# Designing a minibinder against NrdR

Our target is NrdR, a transcriptional repressor from Nitrosomonadales. The site is a mostly helical surface where hydrophobic side chains lie among lysines and arginines, bordered by loops and strands.

Target sequence: MKCPFCGTDDTQVVDSRVNDEGNSIRRRRRCSECDKRFTTYESVELTLPQVVKQNGKREDFSRNKLHQSLSRALHKRPVPVEYIDQAIERIIQKVLAYGEKEITARELGEKTMKL

Starting binder, 94 residues: RRREIERLREEARRKIEELRRRLRRKRRRGEDEPDDDDWRLIREIIELIIKIAKANKKSEAAIIAKIAIAGAILAVILAYGDDDKAFEAFIETL

In silico complex, binder last:
Amino acid sequence: MKCPFCGTDDTQVVDSRVNDEGNSIRRRRRCSECDKRFTTYESVELTLPQVVKQNGKREDFSRNKLHQSLSRALHKRPVPVEYIDQAIERIIQKVLAYGEKEITARELGEKTMKL
Amino acid sequence: RRREIERLREEARRKIEELRRRLRRKRRRGEDEPDDDDWRLIREIIELIIKIAKANKKSEAAIIAKIAIAGAILAVILAYGDDDKAFEAFIETL
């Protein structure tokens, strides 16, 4: 990885830590040329499938769109934010476990029946 | 108490079917966004789910979890479509 300060390609990892959830790695790096230190984060790139609507049109699966719809549906209800986040994460995990590049609205509905 | 729960379930089912009809009509007209009346109906359905859970003497944590699950199903319906399977899942939360 190039040093963001001097542009040399000679940087070294001096420390790596996995976060508590196991889904991100924090790395401390040191440049061999200018001796400056910096931090990088590494995570798995997971691609959410496109949703194929009943009319045949395709839409990207949007975490933010789900969050907005759920928050609006529960407006002024005493539902802690962590329950909202957990419900969305459950949907996301089921969609990712499906493992295809596309998911139909029918299949998405079937995945939500098991929450 | 048993008859009250069944009455609340039936009312909730009727409102869910009304929401289904409203969203399908909007789709046929090319409209994708819920209007204020749709959101009012949604909140009424959530209220009924709460009443049913309380009538079944569910713990407060169980009521909150049921609301979150119902909301998640609804968010999928609103964001991505009105497929019959999603509405069946919504009815099953009752």
């Amino acid at each position: 990885m190039k040093c963001p300060f001097c542009g040399t390609d000679d940087t070294q990892v001096v420390d790596s830590r996995v976060n508590d959830e196991g889904n991100s790695i924090r790395r401390r790096r040191r440049c061999s040329e200018c001796d400056k230190r910096f931090t990088t984060y590494e995570s798995v790139e997971l691609t959410l499938p496109q949703v194929v609507k009943q009319n045949g049109k395709r839409e990207d699966f949007s975490r933010n769109k789900l969050h907005q719809s759920l928050s609006r549906a529960l407006h002024k209800r005493p539902v802690p934010v962590e329950y909202i986040d957990q419900a969305i994460e459950r949907i996301i995990q089921k969609v990712l476990a499906y493992g295809e590049k596309e998911i139909t609205a029918r299949e998405l509905g079937e995945k939500t029946m098991k929450l | 108490r048993r008859r009250e729960i069944e009455r609340l379930r039936e009312e909730a089912r009727r409102k869910i079917e009304e929401l289904r009809r409203r969203l399908r009509r909007k789709r046929r007209r090319g409209e994708d966004e819920p209007d204020d009346d749709d959101w009012r109906l949604i909140r009424e359905i959530i209220e009924l789910i709460i009443k049913i859970a309380k009538a079944n003497k569910k713990s407060e944590a169980a009521i909150i979890a049921k609301i979150a699950i119902a909301g998640a199903i609804l968010a999928v319906i609103l964001a991505y479509g009105d497929d019959d399977k999603a509405f069946e899942a919504f009815i099953e939360t009752l």

At the start, the binder's helix 3 lies against target residues including L70, Y83 and L108, while helix 2 meets the target's R72, A73 and R77. Every structure and binding outcome here is computed, and none comes from a measurement.

## Candidate 1

Could A68L and L74F give the binder a tighter hold on the target?

Prediction: No, the hold stays similar.

In helix 3, binder L68 reaches beyond target Y83 to V79 and I84, while binder F74 finds no lasting partner. Contacts with target P80 and I91 disappear, perhaps cancelling the gain. We keep the starting design.

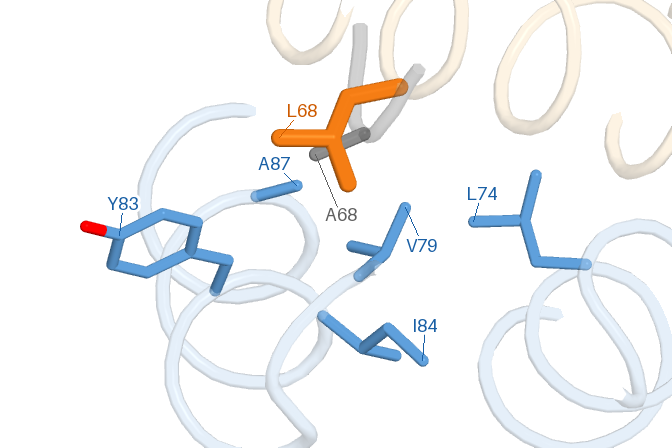
A68L near target V79, Y83 and I84, with the old side chain gray, the new one orange and target residues blue. Only one of the repeated predictions is pictured each time, with dashes for its possible hydrogen bonds; the text counts only contacts that most of the models share.

## Candidate 2

Do W39Y, L78K and Y80N reduce the binder's affinity?

Prediction: Yes, they reduce it.

Binder W39 had rested against target R72 and A73, and binder Y80 against a patch including V51, F61 and L108. Shrinking both may cost packing, and L78K adds charge near target S69. The candidate cannot be placed reliably, so these remain guesses.

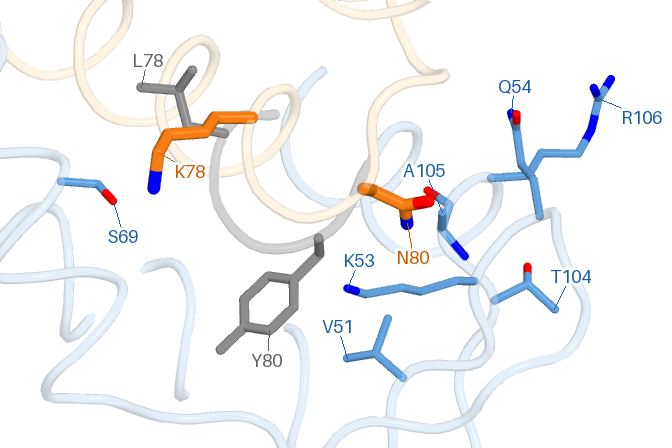
Y80N and L78K laid onto the earlier design's pose, with target V51, K53, Q54 and S69.

## Candidate 3

Would E47D and I49T tighten or loosen the grip?

Prediction: Neither, likely.

In helix 2, the shorter D47 gives up packing against target R77 but keeps the salt bridge, suggesting that charge matters more than length here. Binder position 49 has no stable contact before or after.

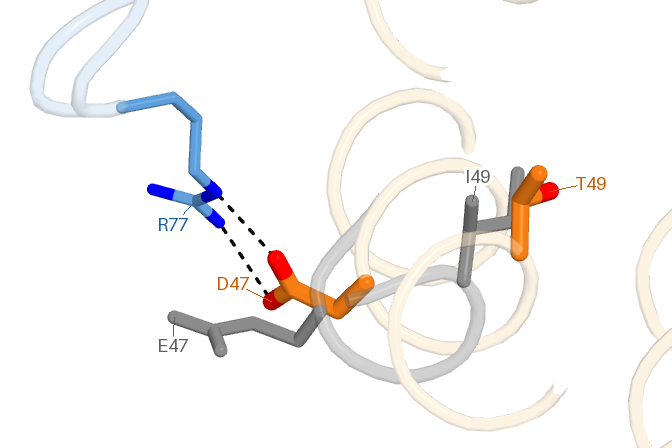
E47D and I49T, shown with target R77.

## Candidate 4

Do A65R, A68L and K85E tend to improve or spoil binding?

Prediction: They improve it greatly, and this becomes the best design so far.

Binder K85, in a loop, had put a positive charge near target R106. Glutamate makes no lasting contact here but plausibly relieves that repulsion. Binder L68 again reaches target V79 and I84, while binder R65 only grazes target L115. Since A68L brought no net gain in candidate 1, its companions probably matter, though none is tested alone.

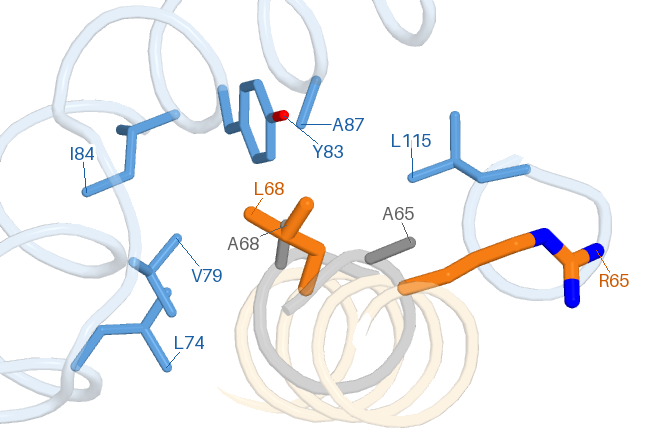
A68L and A65R with target V79, Y83, I84 and L115.

## Candidate 5

How is binding affected by A72R, A75F and D83F?

Prediction: Very negatively.

Both helix 3 alanines had faced the target near L70, where bulky replacements may not fit. D83F also removes the group that hydrogen-bonded to target Q54. With no dependable pose for this candidate, its new contacts are unknown.

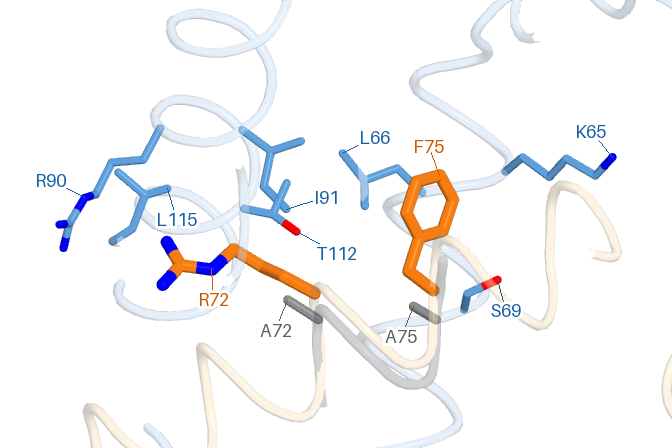
A72R and A75F with target S69, I91, T112 and L115.

## Candidate 6

Could D82R and D83S give a tighter hold?

Prediction: No, a looser one.

In this binder loop, S83 only brushes target Q54, to which the aspartate had hydrogen-bonded, and binder R82 adds no firm contact. Losing negative charge near target R106 may also hurt.

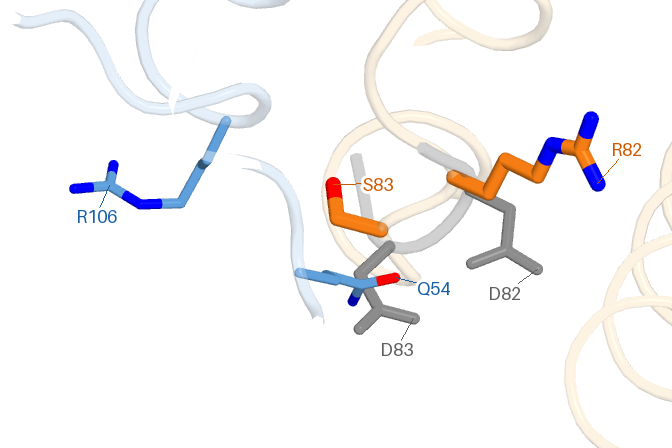
D83S and D82R beside target Q54 and R106.

## Candidate 7

Do D32E, I42V and A61E reduce affinity for the target?

Prediction: No, they raise it, and all three are carried forward.

Binder V42 touches target A73 as isoleucine did, and neither new glutamate has a stable partner, so the direct contacts don't explain the gain. Helix 2 may settle differently: its R43 now hydrogen-bonds to the backbone of target R72, and its I46 meets target A73.

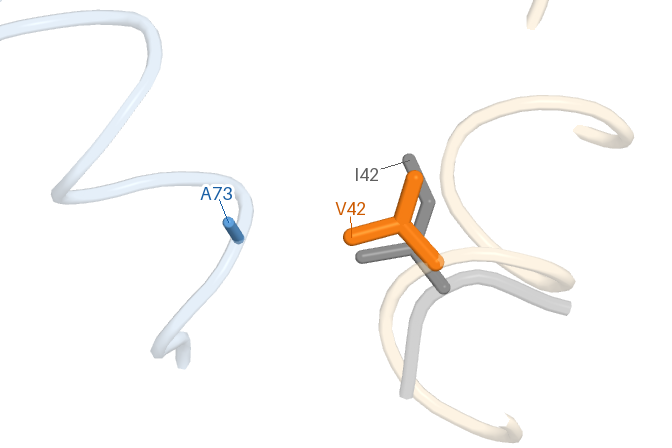
I42V next to target A73.

## Candidate 8

Would A75L, D83N and F90Y tighten or loosen the grip?

Prediction: Loosen it, by a lot.

Binder L75 keeps target S69 but loses L70, and binder R43 loses its hydrogen bonds to target R72 and R77. Leucine may be wedging the surfaces apart. New contacts from binder N83 to target A105, and from binder Y90 to target M113, do not rescue the candidate.

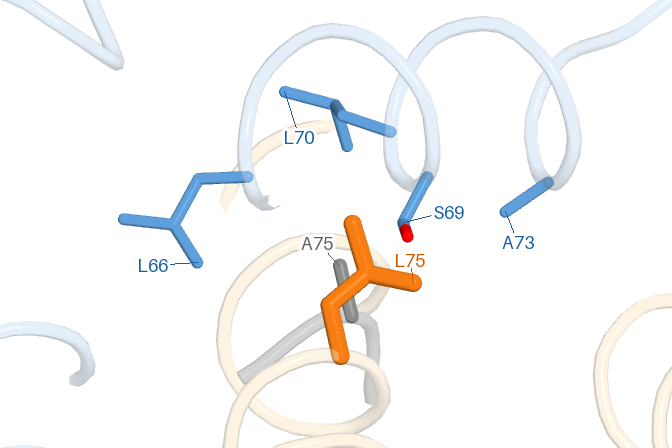
A75L among target L66, S69, L70 and A73.

## Candidate 9

Do L68K, I73L and D82S tend to improve or spoil binding?

Prediction: They seem to do neither.

Binder K68 still lies against target V79 and Y83, its long carbon chain perhaps standing in for leucine. Binder L73 adds target G109 and T112, while position 82 stays peripheral. Candidate 7 remains the best design so far.

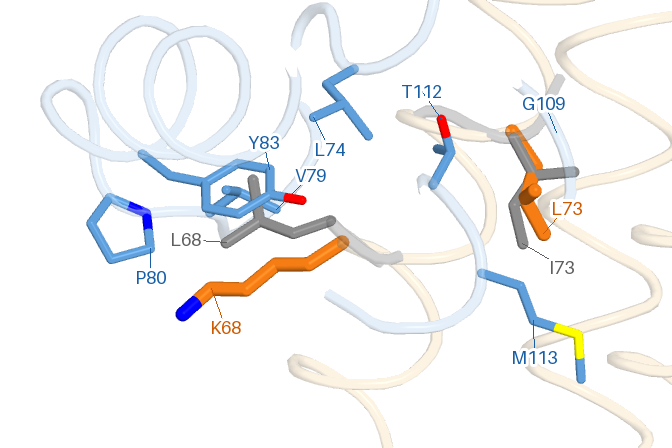
L68K and I73L with target V79, Y83, G109, T112 and M113.

## Candidate 10

How is binding affected by A72I and A89I?

Prediction: Negatively.

Binder I72 presses against target L70, A87, I91, T112 and L115, a surface alanine hardly reached. In helix 4, position 89 touches target M113 either way. The contacts alone don't explain the decline, though crowding is possible.

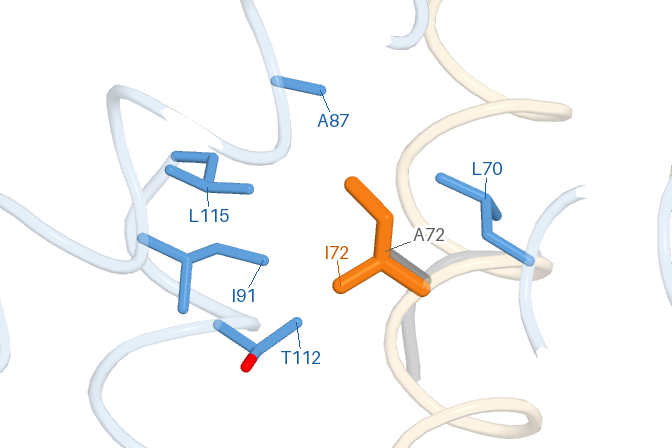
A72I among target L70, A87, I91, T112 and L115.

## Candidate 11

Could R27L and I46E give the binder a tighter hold?

Prediction: Yes, a tighter hold, making this the best design so far.

Binder position 46 trades packing against target A73 for a salt bridge with R77, which binder E47 also engages. A second carboxylate plausibly suits arginine's broad, charged tip. In helix 1, position 27 exchanges a hydrogen bond to target Q54 for packing against N55, so either mutation could contribute.

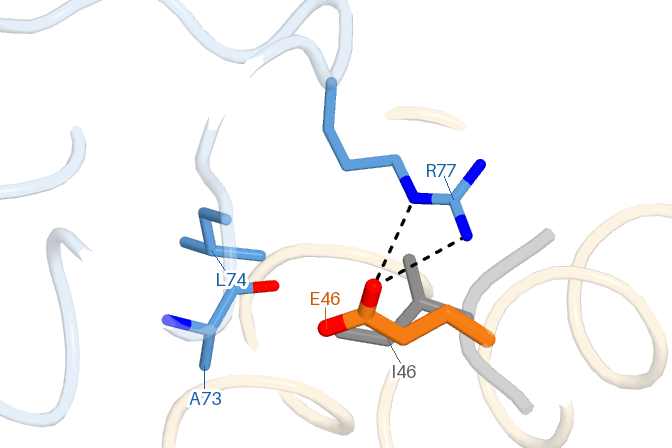
I46E with target A73, L74 and R77.

## Candidate 12

Do E46V and I69T reduce the binder's affinity?

Prediction: Yes, they reduce it.

Binder V46 touches target R77 but cannot form the salt bridge. Binder T69 still meets target M113, though with a smaller, more polar side chain. The lost charge pair is a likely cause, but it isn't isolated.

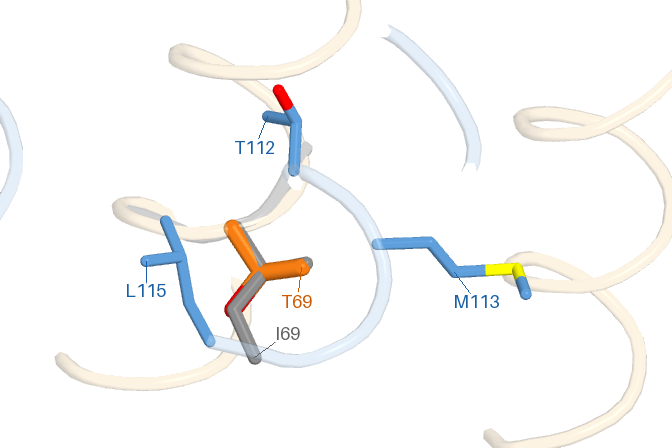
I69T near target T112, M113 and L115.

## Candidate 13

Would R24L, E32D and A75S tighten or loosen the grip?

Prediction: Loosen it.

In the best design so far, binder E32 forms a salt bridge with target K53, which the shorter aspartate loses. Binder L24 gains packing against target Q54, and binder S75 hydrogen-bonds to the backbone of target S69 and L70. Those bonds may not repay the cost of burying a hydroxyl.

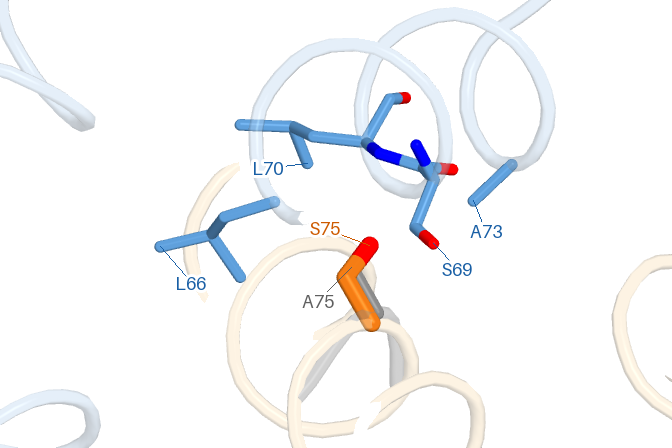
A75S beside target L66, S69, L70 and A73.

## Candidate 14

Do E46I, E47K and L68A tend to improve or spoil binding?

Prediction: They spoil it badly.

Helix 2 loses its salt bridges to target R77 and puts a positive lysine nearby. Binder A68 falls short of the patch leucine covered, target V79, Y83, I84 and A87. Both charge and packing probably contribute.

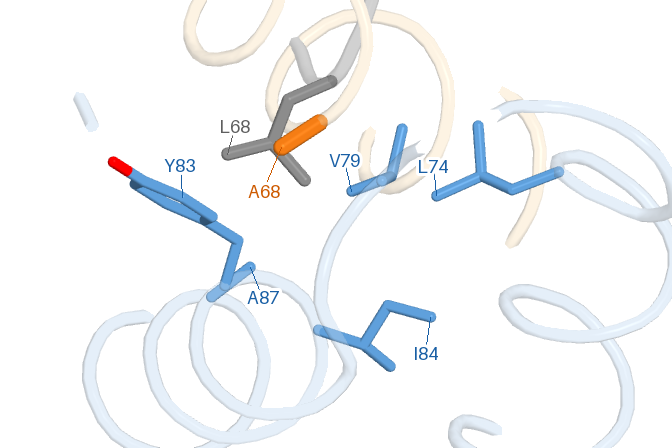
L68A with target V79, Y83, I84 and A87.

## Candidate 15

How is binding affected by L27D, Y80W and F90I?

Prediction: It isn't, really, so we stay with candidate 11.

Binder W80 covers much the same patch as tyrosine, its hydrogen bond moving from the backbone of target S62 to that of D60. Either aromatic seems acceptable. Binder D27 hydrogen-bonds to target N55, while binder I90 loses touch with target M113.

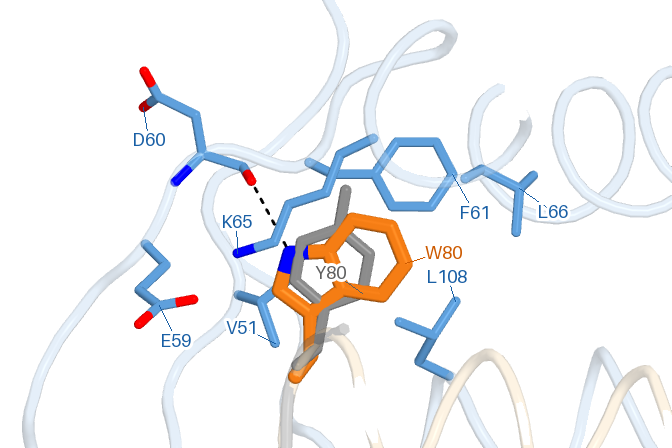
Y80W among target V51, D60, F61, K65 and L108.

## Candidate 16

Could I67A and I73L give a tighter hold?

Prediction: No, a looser one.

Binder I67 had lain along the target loop of R77, P78 and V79, which alanine scarcely reaches. Binder L73 keeps target T112 and M113 and adds G109. Because I73L also appeared in the neutral candidate 9, I67A is the likelier cause.

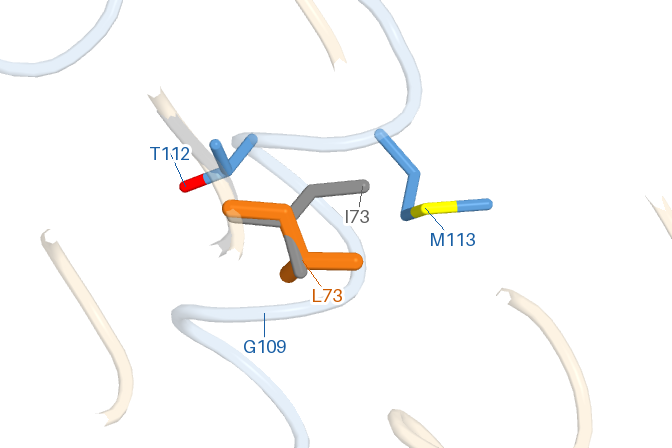
I73L beside target G109, T112 and M113.

## What this target wants

The best design overall is candidate 11, predicted to bind far better than the start. It carries R27L, D32E, I42V, I46E, A61E, A65R, A68L and K85E.

Final sequence: RRREIERLREEARRKIEELRRRLRRKLRRGEEEPDDDDWRLVREIEELIIKIAKANKKSEEAIIRKILIAGAILAVILAYGDDDEAFEAFIETL

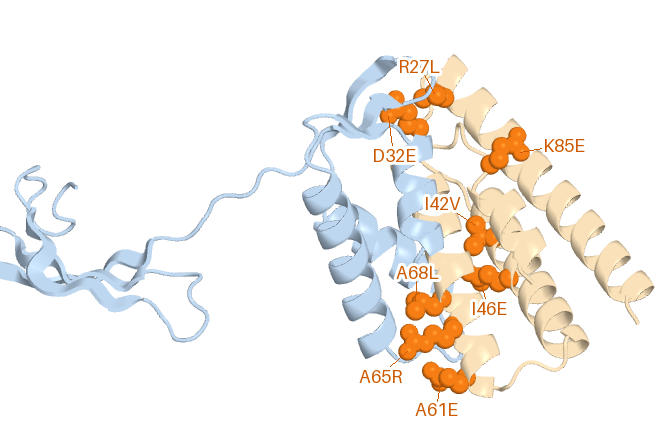
The whole final complex, with the target pale blue, the binder pale orange and side chains that differ from the start as orange spheres.

Because mutations come in groups, lessons about single positions are inferences. Along binder helix 3, the predictions favor long side chains with hydrophobic surface at 67 and 68, against target V79 and its neighbors, and a large aromatic at 80, against target V51, F61 and L108. At binder positions 72 and 75 they favor alanine, as every candidate with something larger there fares worse.

Around that core, the predictions favor acidic binder residues: at 46 and 47 for target R77, glutamate at 32 for target K53, and in the loop from 82 to 85 near target Q54 and R106. They argue against placing positive charge near those arginines, cutting down the side chains at binder positions 67, 68 or 80, and adding bulk where helix 3 already lies close to the target.